# Antibody swaps against a Bacteroidota GIY-YIG domain protein

The target is a protein from Bacteroidota containing a GIY-YIG catalytic domain.

Target sequence, possibly one domain of the protein: MHFVYIIYSQKVDQFYIGETEDIENRLLKHNTGFFKNSFTAKTNDWKLFFSISCYNRTQAQKIEKHIKKMKSRKYIQNLKKHPNISKKLLLKY

Starting antibody Fv, numbered sequentially along each chain: VH: QVQLQQSAAELARPGASVKMSCKASGYTFTSHVMHWIKQRPGQGLEWIGYIFAKYDVTEYNQKFRDKTTLTADKSSSTAYMQLSSLTSEDSAVYYCARELPDNDAWDYWGQGTLVTVSA VL: QAVVTQESALTTSPGETVTLTCRSSTGAVITDHNVNWVQEKPDHLFTGLIGGTSSRVPGVPARFSGSLIGDKAALTITGAQTEDEAIYFCALRYPTHHVFGGGTKLTVL

Computed backbone of the complex, before any changes:
């Protein structure tokens, strides 16, 4: 089971998109500065905003790339508000 | 100003289909969800479903999934609802209503389209 | 499936504060229900008042407010006016659908 995850920090008012096999472990690593040189190392208040359960890593990587390419806060917010948007992504990729 | 203009009343026979329209003006049609709601005389409101034209997604109330088809034409800023296999229970007034993207309120409603199904 | 329950009728007077409530058969109303409040005036004239449980539609008078009180959603009209005589519906969002309450007929005498 692979996941695309979207996390949000209130302190910096920003979203971050990634993929992982284990969201809980990955979130802990973001919040403890484990990823020293990453964008997420700026702060320690990351919370899960939305996630997509993918069949495999290849699907998760394609969907992650798509969401990053959109570069849109509105799109990210709409993913959570409208589950059929991510359902269509799962069918496409 | 924001306006949702719905098509004229329909008189239909059982088993037929009708397709009604909801033409939006005064805002960016694709940026807002459009809901469809049914009201039978003396009864409350039932949510049918919505269409979000920007992403070409729909969602249906289970009760209406086999009864209704929601579509949109972005170029004319018009949402459509088709009702199929009409019965007397489909006699009602049908409304379109837009949803504000940040507030989530259904702020503007069309005037309604009356559908009458008679033998 | 879920049933949403509202008072069938309430009577108030101009200047009074009145609160309409909206209850879910599935339990306490919470922010995830994303409560909508809609006003119906004669001849099927519908307008939205509140979305997102407490967010007033731009242009709606400040006397209208939405909130959660106890296990219910509430629409409070602070200083009711004669033009507020109408039917008020709430709608709750569930995971795959929305459910309307039966509506509250508000009389302002």
């Amino acid at each position: 089971m692979h996941f695309v995850y979207i996390i949000y920090s209130q302190k910096v008012d920003q979203f971050y998109i990634g993929e992982t096999e284990d969201i809980e472990n990955r979130l802990l690593k973001h919040n403890t500065g484990f990823f020293k040189n990453s964008f997420t190392a700026k702060t320690n208040d990351w919370k899960l905003f939305f996630s997509i359960s993918c069949y495999n890593r290849t699907q998760a990587q394609k969907i992650e790339k798509h969401i990053k390419k959109m570069k849109s806060r509105k799109y990210i917010q709409n993913l959570k508000k409208h589950p059929n948007i991510s359902k269509k992504l799962l069918l496409k990729y | 100003q924001v306006q949702l203009q719905q098509s004229a009343a329909e008189l239909a026979r059982p088993g037929a289909s009708v397709k009604m329209s909801c033409k939006a003006s005064g805002y960016t049609f694709t940026s807002h969800v459009m809901h469809w709601i049914k009201q039978r005389p003396g009864q409350g409101l039932e949510w049918i479903g919505y269409i979000f034209a920007k992403y070409d997604v729909t969602e249906y109330n289970q009760k209406f999934r086999d009864k209704t088809t929601l579509t949109a034409d972005k170029s004319s800023s018009t949402a459509y609802m088709q009702l199929s296999s009409l019965t007397s229970e489909d006699s009602a007034v049908y409304y379109c209503a837009r949803e504000l993207p940040d507030n989530d309120a259904w702020d503007y409603w069309g005037q309604g389209t009356l559908v009458t199904v008679s033998a | 499936q879920a049933v949403v329950t509202q008072e069938s009728a309430l009577t108030t007077s101009p200047g009074e504060t009145v609160t309409l409530t909206c209850r879910s058969s599935t339990g306490a109303v919470i922010t995830d229900h994303n409560v909508n409040w809609v006003q119906e005036k004669p001849d099927h004239l519908f307008t939205g008042l509140i979305g997102g449980t407490s967010s007033r539609v731009p242009g709606v008078p400040a006397r209208f407010s939405g909130s959660l009180i106890g296990d219910k959603a509430a629409l409070t009209i602070t200083g009711a006016q004669t033009e507020d005589e109408a039917i008020y519906f709430c709608a709750l969002r569930y995971p795959t659908h929305h459910v309307f309450g039966g509506g509250t007929k508000l009389t302002v005498l």

All structures and effects described here come from computational prediction of the interface, not from measurement.

## Heavy-chain T58I

In CDR-H2, T58 makes a backbone hydrogen bond to target N84. The isoleucine mutant ranks lower than the starting design and has no reliable docked position. Isoleucine offers the same backbone groups, so the problem may be a larger, nonpolar side chain where a polar one fits better.

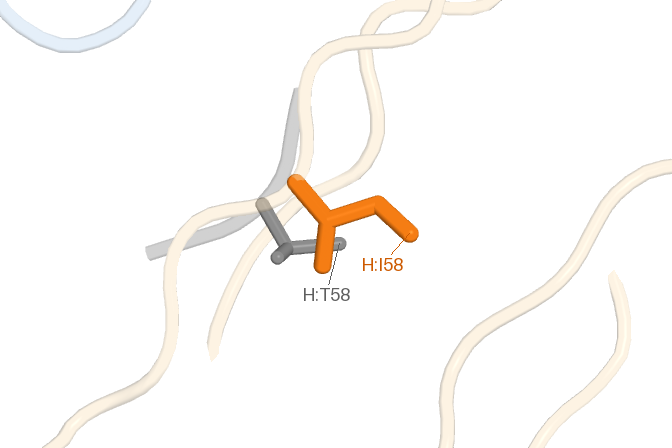
Heavy-chain T58I, with the old side chain in gray and the new in orange; target residues, blue in these close-ups, are too distant to appear. These views use one predicted model apiece and draw its polar contacts as dashes; the text counts only contacts that most of the models share.

## Heavy-chain S31D

S31, in CDR-H1, has no consistent contact with the target. Swapping in aspartate leaves predicted affinity about the same. D31 finds no steady partner either, which probably explains the indifference, and the swap is set aside.

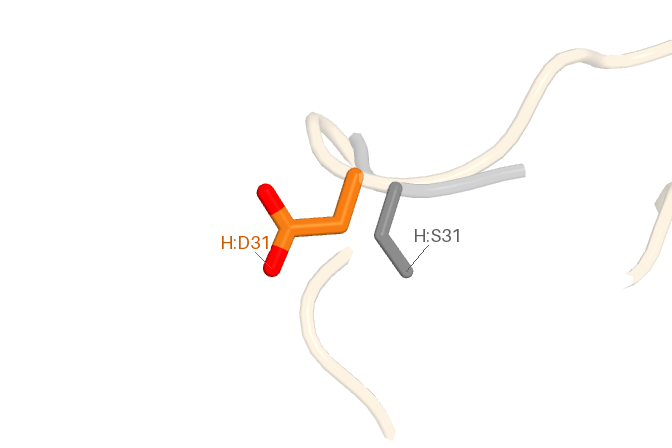
Heavy-chain S31D, with no target residue near enough to draw.

## Heavy-chain D104N

D104 of CDR-H3 forms a salt bridge with target K81. With asparagine here, the modelled interaction gets much weaker, and the antibody cannot be placed with confidence. Asparagine is nearly the same size but neutral, which suggests that the charge is what counts opposite this lysine.

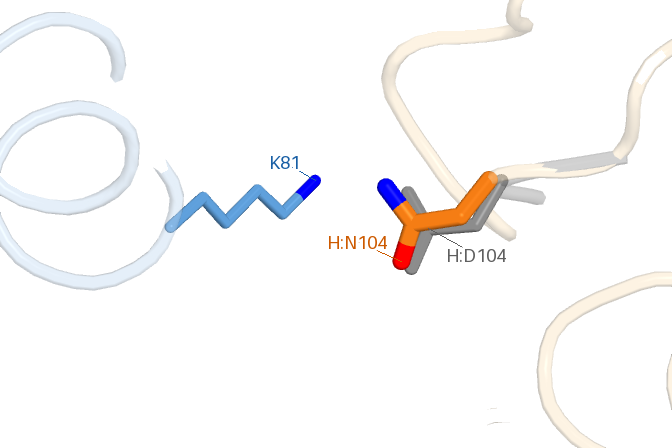
Heavy-chain D104N overlaid on the parent pose, with target K81.

## Heavy-chain P101I

P101, also in CDR-H3, hydrogen-bonds through its backbone to target K81. Isoleucine is expected to reduce affinity sharply. No dependable pose emerges, perhaps because proline's ring holds the loop in the shape that presents its backbone to the target.

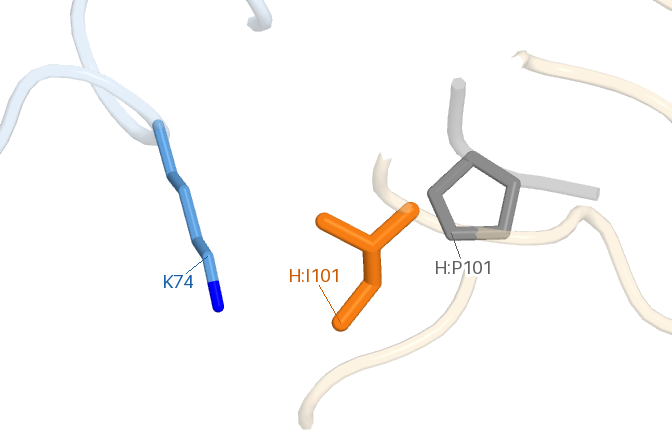
Heavy-chain P101I, with target K74.

## Heavy-chain E99Q

E99 of CDR-H3 only grazes target H82. The glutamine mutant ranks far lower, and its placement is uncertain. So light a contact does not explain the loss, though the negative charge may help against a lysine-rich surface or support the loop itself.

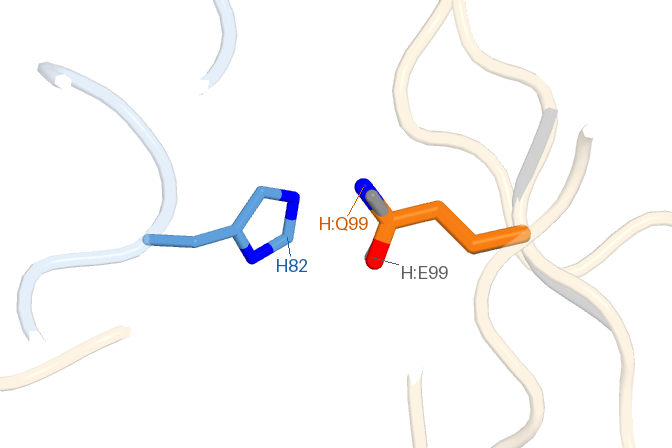
Heavy-chain E99Q overlaid on the parent pose, with target H82.

## Heavy-chain E59Q

In CDR-H2, E59 makes only marginal contact with target N84. Replacing it with glutamine greatly weakens the modelled interaction and leaves no trustworthy pose. Again the contacts say little, but this is the third acid-to-amide swap to fare badly, pointing to a broader preference for negative charge.

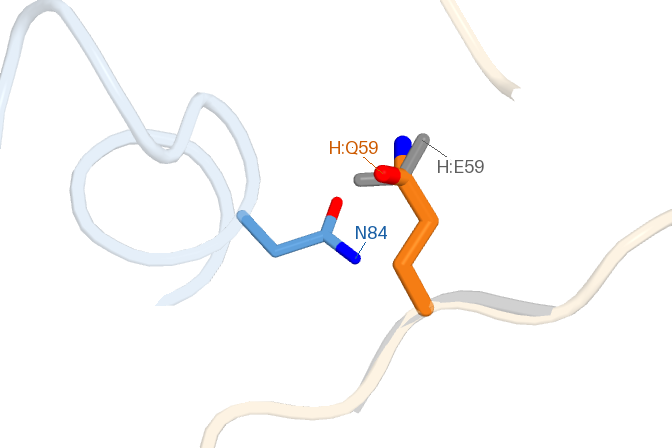
Heavy-chain E59Q overlaid on the parent pose, with target N84.

## Light-chain N34L

N34 sits in CDR-L1 and makes no steady target contact. Leucine is expected to enhance affinity, and this mutant becomes the parent sequence. L34 has no steady contact either, but the backbone hydrogen bond of heavy-chain P101 moves from target K81 to K74. The benefit is probably indirect, perhaps through packing that adjusts CDR-H3.

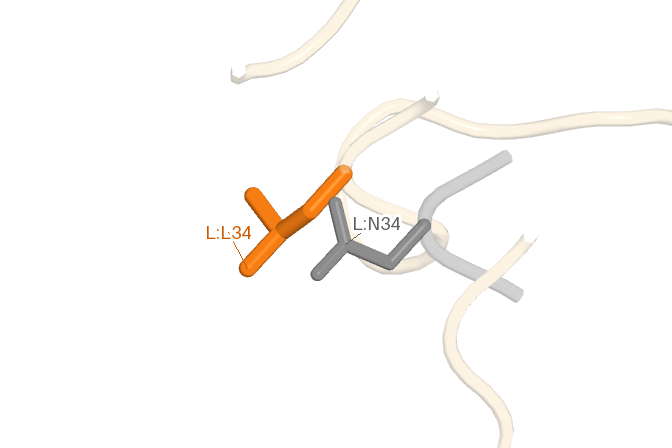
Light-chain N34L, with no target residue close enough to show.

## Heavy-chain Y55V

Y55 of CDR-H2 lies against target Y75, N78 and I85, hydrogen-bonds to N78, and makes a backbone hydrogen bond to K88. With valine, the modelled interaction gets stronger, so Y55V joins N34L in the parent sequence.

V55 keeps only the Y75 contact and the K88 bond, and the antibody shifts. Heavy-chain S31 gains a backbone hydrogen bond to target N78, while heavy-chain H32 and V33 meet target K74 and H82, respectively. Target H82 loses its hydrogen bond with heavy-chain Y50 and its packing with F52, and the bond from heavy-chain P101 to target K74 goes too. The smaller side chain seems to let the antibody settle with CDR-H1 engaged.

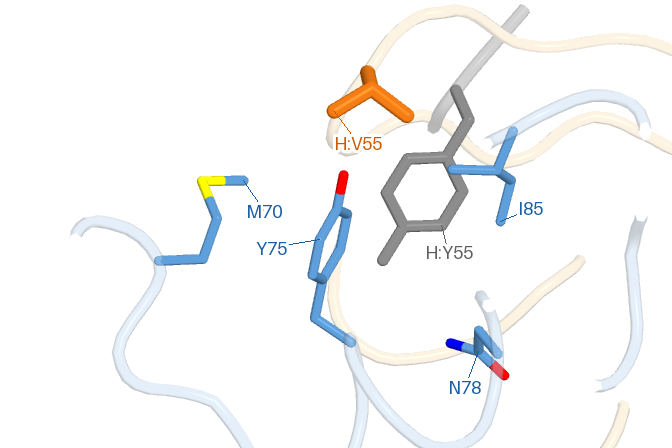
Heavy-chain Y55V, with target M70, Y75, N78 and I85.

## Heavy-chain P101A

In the current parent sequence, P101 rests against target K74 and again has its backbone hydrogen bond to K81. The alanine mutant ranks far lower, with no convincing pose. Since both a small and a bulky replacement fare poorly, proline's constraint on the loop looks more important than side-chain size.

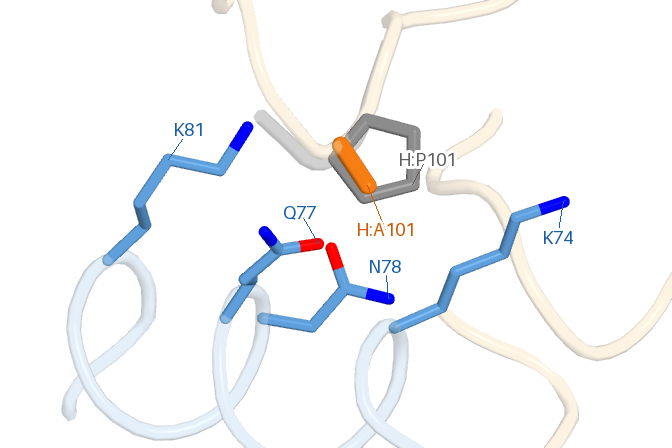
Heavy-chain P101A overlaid on the parent pose, with target K74, Q77, N78 and K81.

## Heavy-chain K54Q/D102G/D104G

K54 of CDR-H2 contacts target M70. In CDR-H3, D102 just brushes target Q77, while D104 packs against K81 and forms a salt bridge with it. Together, the swaps are expected to reduce affinity greatly, and the docking becomes uncertain. Losing the D104 charge is a plausible cause, given D104N, and two glycines may also loosen the loop, but the individual effects cannot be separated.

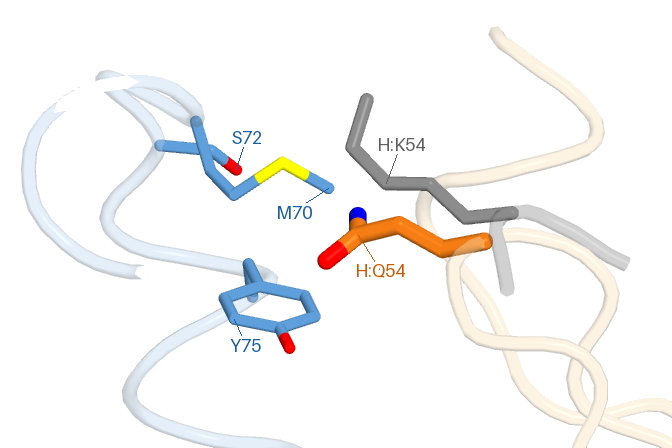
Heavy-chain K54Q from the triple mutant, overlaid on the parent pose, with target M70, S72 and Y75.

## Heavy-chain V55Y/V57I/T58D

All three positions lie in CDR-H2. V55 touches target Y75 and bonds to K88 through its backbone, V57 lies against target N84, I85 and K88, and T58 has its backbone bond to N84. The modelled interaction gets weaker, and the parent sequence stands.

Y55 recovers its earlier contacts, I57 additionally reaches target H82, and D58 keeps the N84 bond. The pose shifts, restoring the Y50 hydrogen bond and F52 packing with target H82 and giving heavy-chain D102 a salt bridge to target K74. However, the contacts that heavy-chain S31, H32 and V33 gained with Y55V disappear. This resembles an undoing of that swap, making the tyrosine a likely cause, though the other two may contribute.

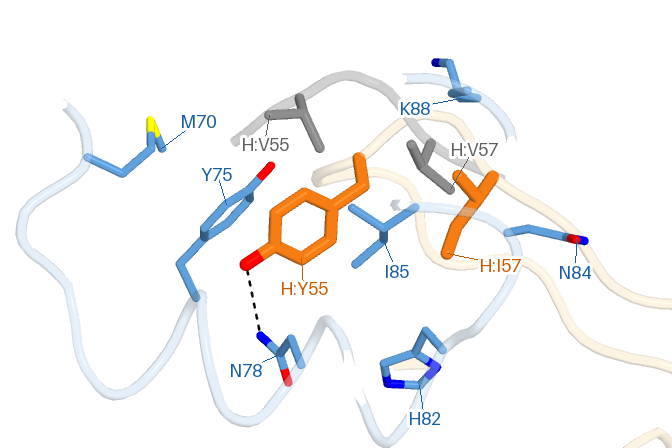
Heavy-chain V55Y and V57I, with target M70, Y75, N78, H82, N84, I85 and K88.

## Heavy-chain S31D in the N34L/Y55V background

S31 now touches target K74 and makes a backbone hydrogen bond to N78. The aspartate mutant ranks about level with the parent sequence and is not kept. D31 preserves both contacts but forms no salt bridge, and heavy-chain H32 loses its packing with target K74. Simply placing an acid near this lysine is apparently not enough.

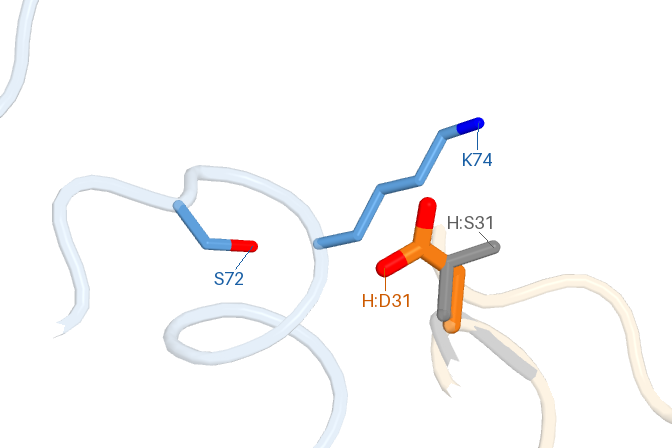
Heavy-chain S31D, with target S72 and K74.

## Heavy-chain P101R

P101 supplies packing against target K74 and the backbone bond to K81. Arginine makes the modelled interaction much weaker, with no well-defined binding position. As with isoleucine and alanine, loss of the ring is the likely common cause, and a positive charge near two target lysines may add repulsion.

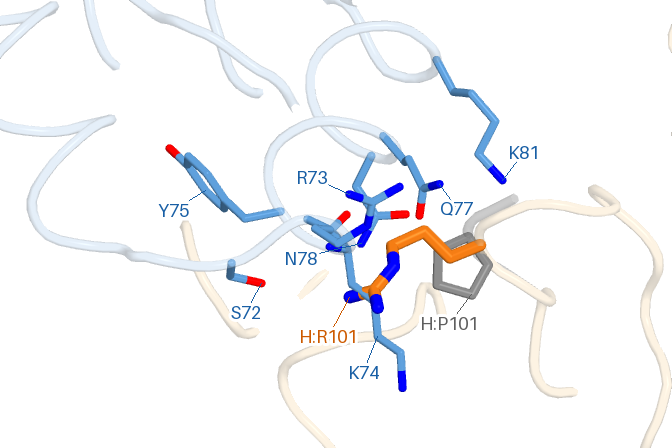
Heavy-chain P101R overlaid on the parent pose, with target S72, R73, K74, Y75, Q77, N78 and K81.

## Heavy-chain Y50N

Y50 of CDR-H2 packs against target H82. A large drop in affinity is expected with asparagine. N50 hardly reaches the histidine, and two further contacts vanish: heavy-chain V55 with target Y75, and the backbone bond from heavy-chain D56 to target K88. The aromatic ring probably both covers H82 and helps seat the rest of the loop.

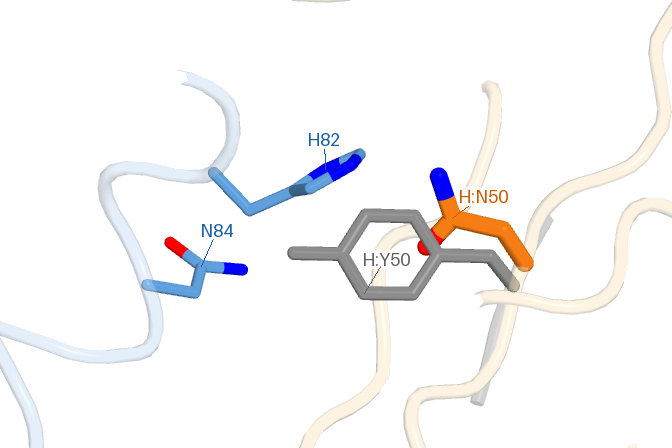
Heavy-chain Y50N, with target H82 and N84.

## Heavy-chain S31D/F52Y/T58D

S31 contacts target K74 and bonds to N78 through its backbone. In CDR-H2, F52 lies against target Y75, N78 and I85, and T58 has its backbone bond to N84. This mutant ranks higher, and all three swaps are carried forward.

D31 keeps serine's contacts and now forms a salt bridge with target K74, although heavy-chain H32 loses its contact there. Y52 retains the ring packing and adds a hydrogen bond to target N78, presumably through its hydroxyl. D58 preserves the N84 bond. The new polar contacts may explain the gain, but no single swap can be credited: S31D alone changes little, and the other two are never tested alone.

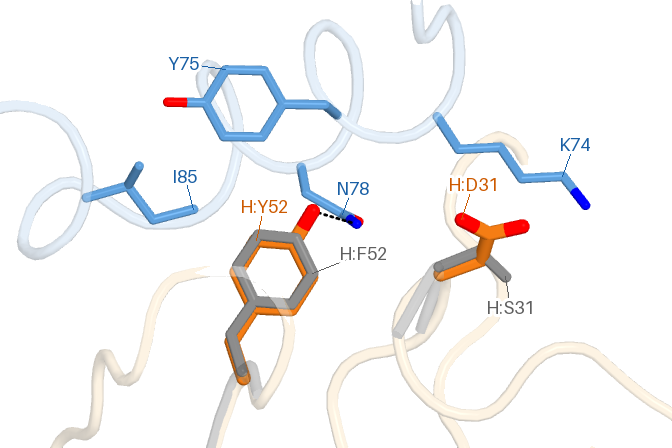
Heavy-chain F52Y and S31D, with target K74, Y75, N78 and I85.

## The resulting design and the target's preferences

The best design combines light-chain N34L with heavy-chain S31D/F52Y/Y55V/T58D. It ranks far higher than the starting design, and its predicted interface is moderately confident.

Final sequence: VH: QVQLQQSAAELARPGASVKMSCKASGYTFTDHVMHWIKQRPGQGLEWIGYIYAKVDVDEYNQKFRDKTTLTADKSSSTAYMQLSSLTSEDSAVYYCARELPDNDAWDYWGQGTLVTVSA VL: QAVVTQESALTTSPGETVTLTCRSSTGAVITDHLVNWVQEKPDHLFTGLIGGTSSRVPGVPARFSGSLIGDKAALTITGAQTEDEAIYFCALRYPTHHVFGGGTKLTVL

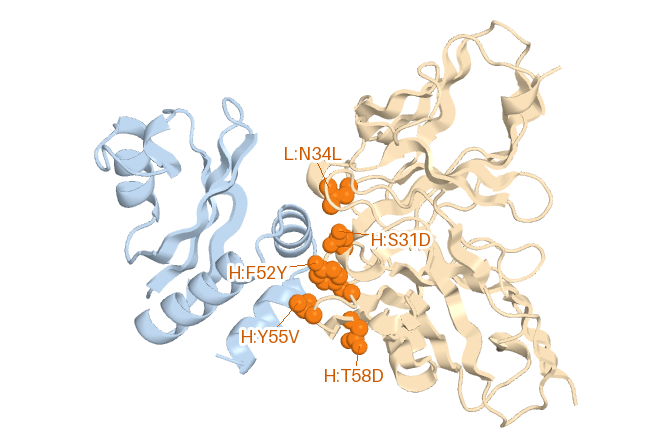
The whole final complex, with the target in pale blue, the antibody in pale orange and side chains that differ from the start as orange spheres.

The predictions favor a binder that meets this largely helical, lysine-rich site with acidic side chains, mostly from the heavy chain. Heavy-chain E99 and D104 form salt bridges with target K81, and E99 also hydrogen-bonds to H82. Heavy-chain D31 pairs with target K74, though its separate value is unproven. Heavy-chain P101 appears to need its ring, with its backbone and that of L100 bonding to target K81. Light-chain R93 bonds to that lysine's backbone, while light-chain L34 seems to help indirectly.

In heavy-chain CDR-H2, the favored pattern is an aromatic at 50 against target H82, tyrosine at 52 against target Y75, N78 and I85, and a compact valine at 55. Heavy-chain K54 touches target M70 and Y75, V57 covers target N84, I85 and K88, and the backbones of 55, 56 and 58 bond to target K88 or N84.

On the heavy chain, the predictions argue against neutralizing E59, E99 or D104, replacing P101, shrinking Y50 to asparagine, or putting isoleucine at 58. They also disfavor tyrosine at 55, where extra local contacts seem to cost the engagement of CDR-H1.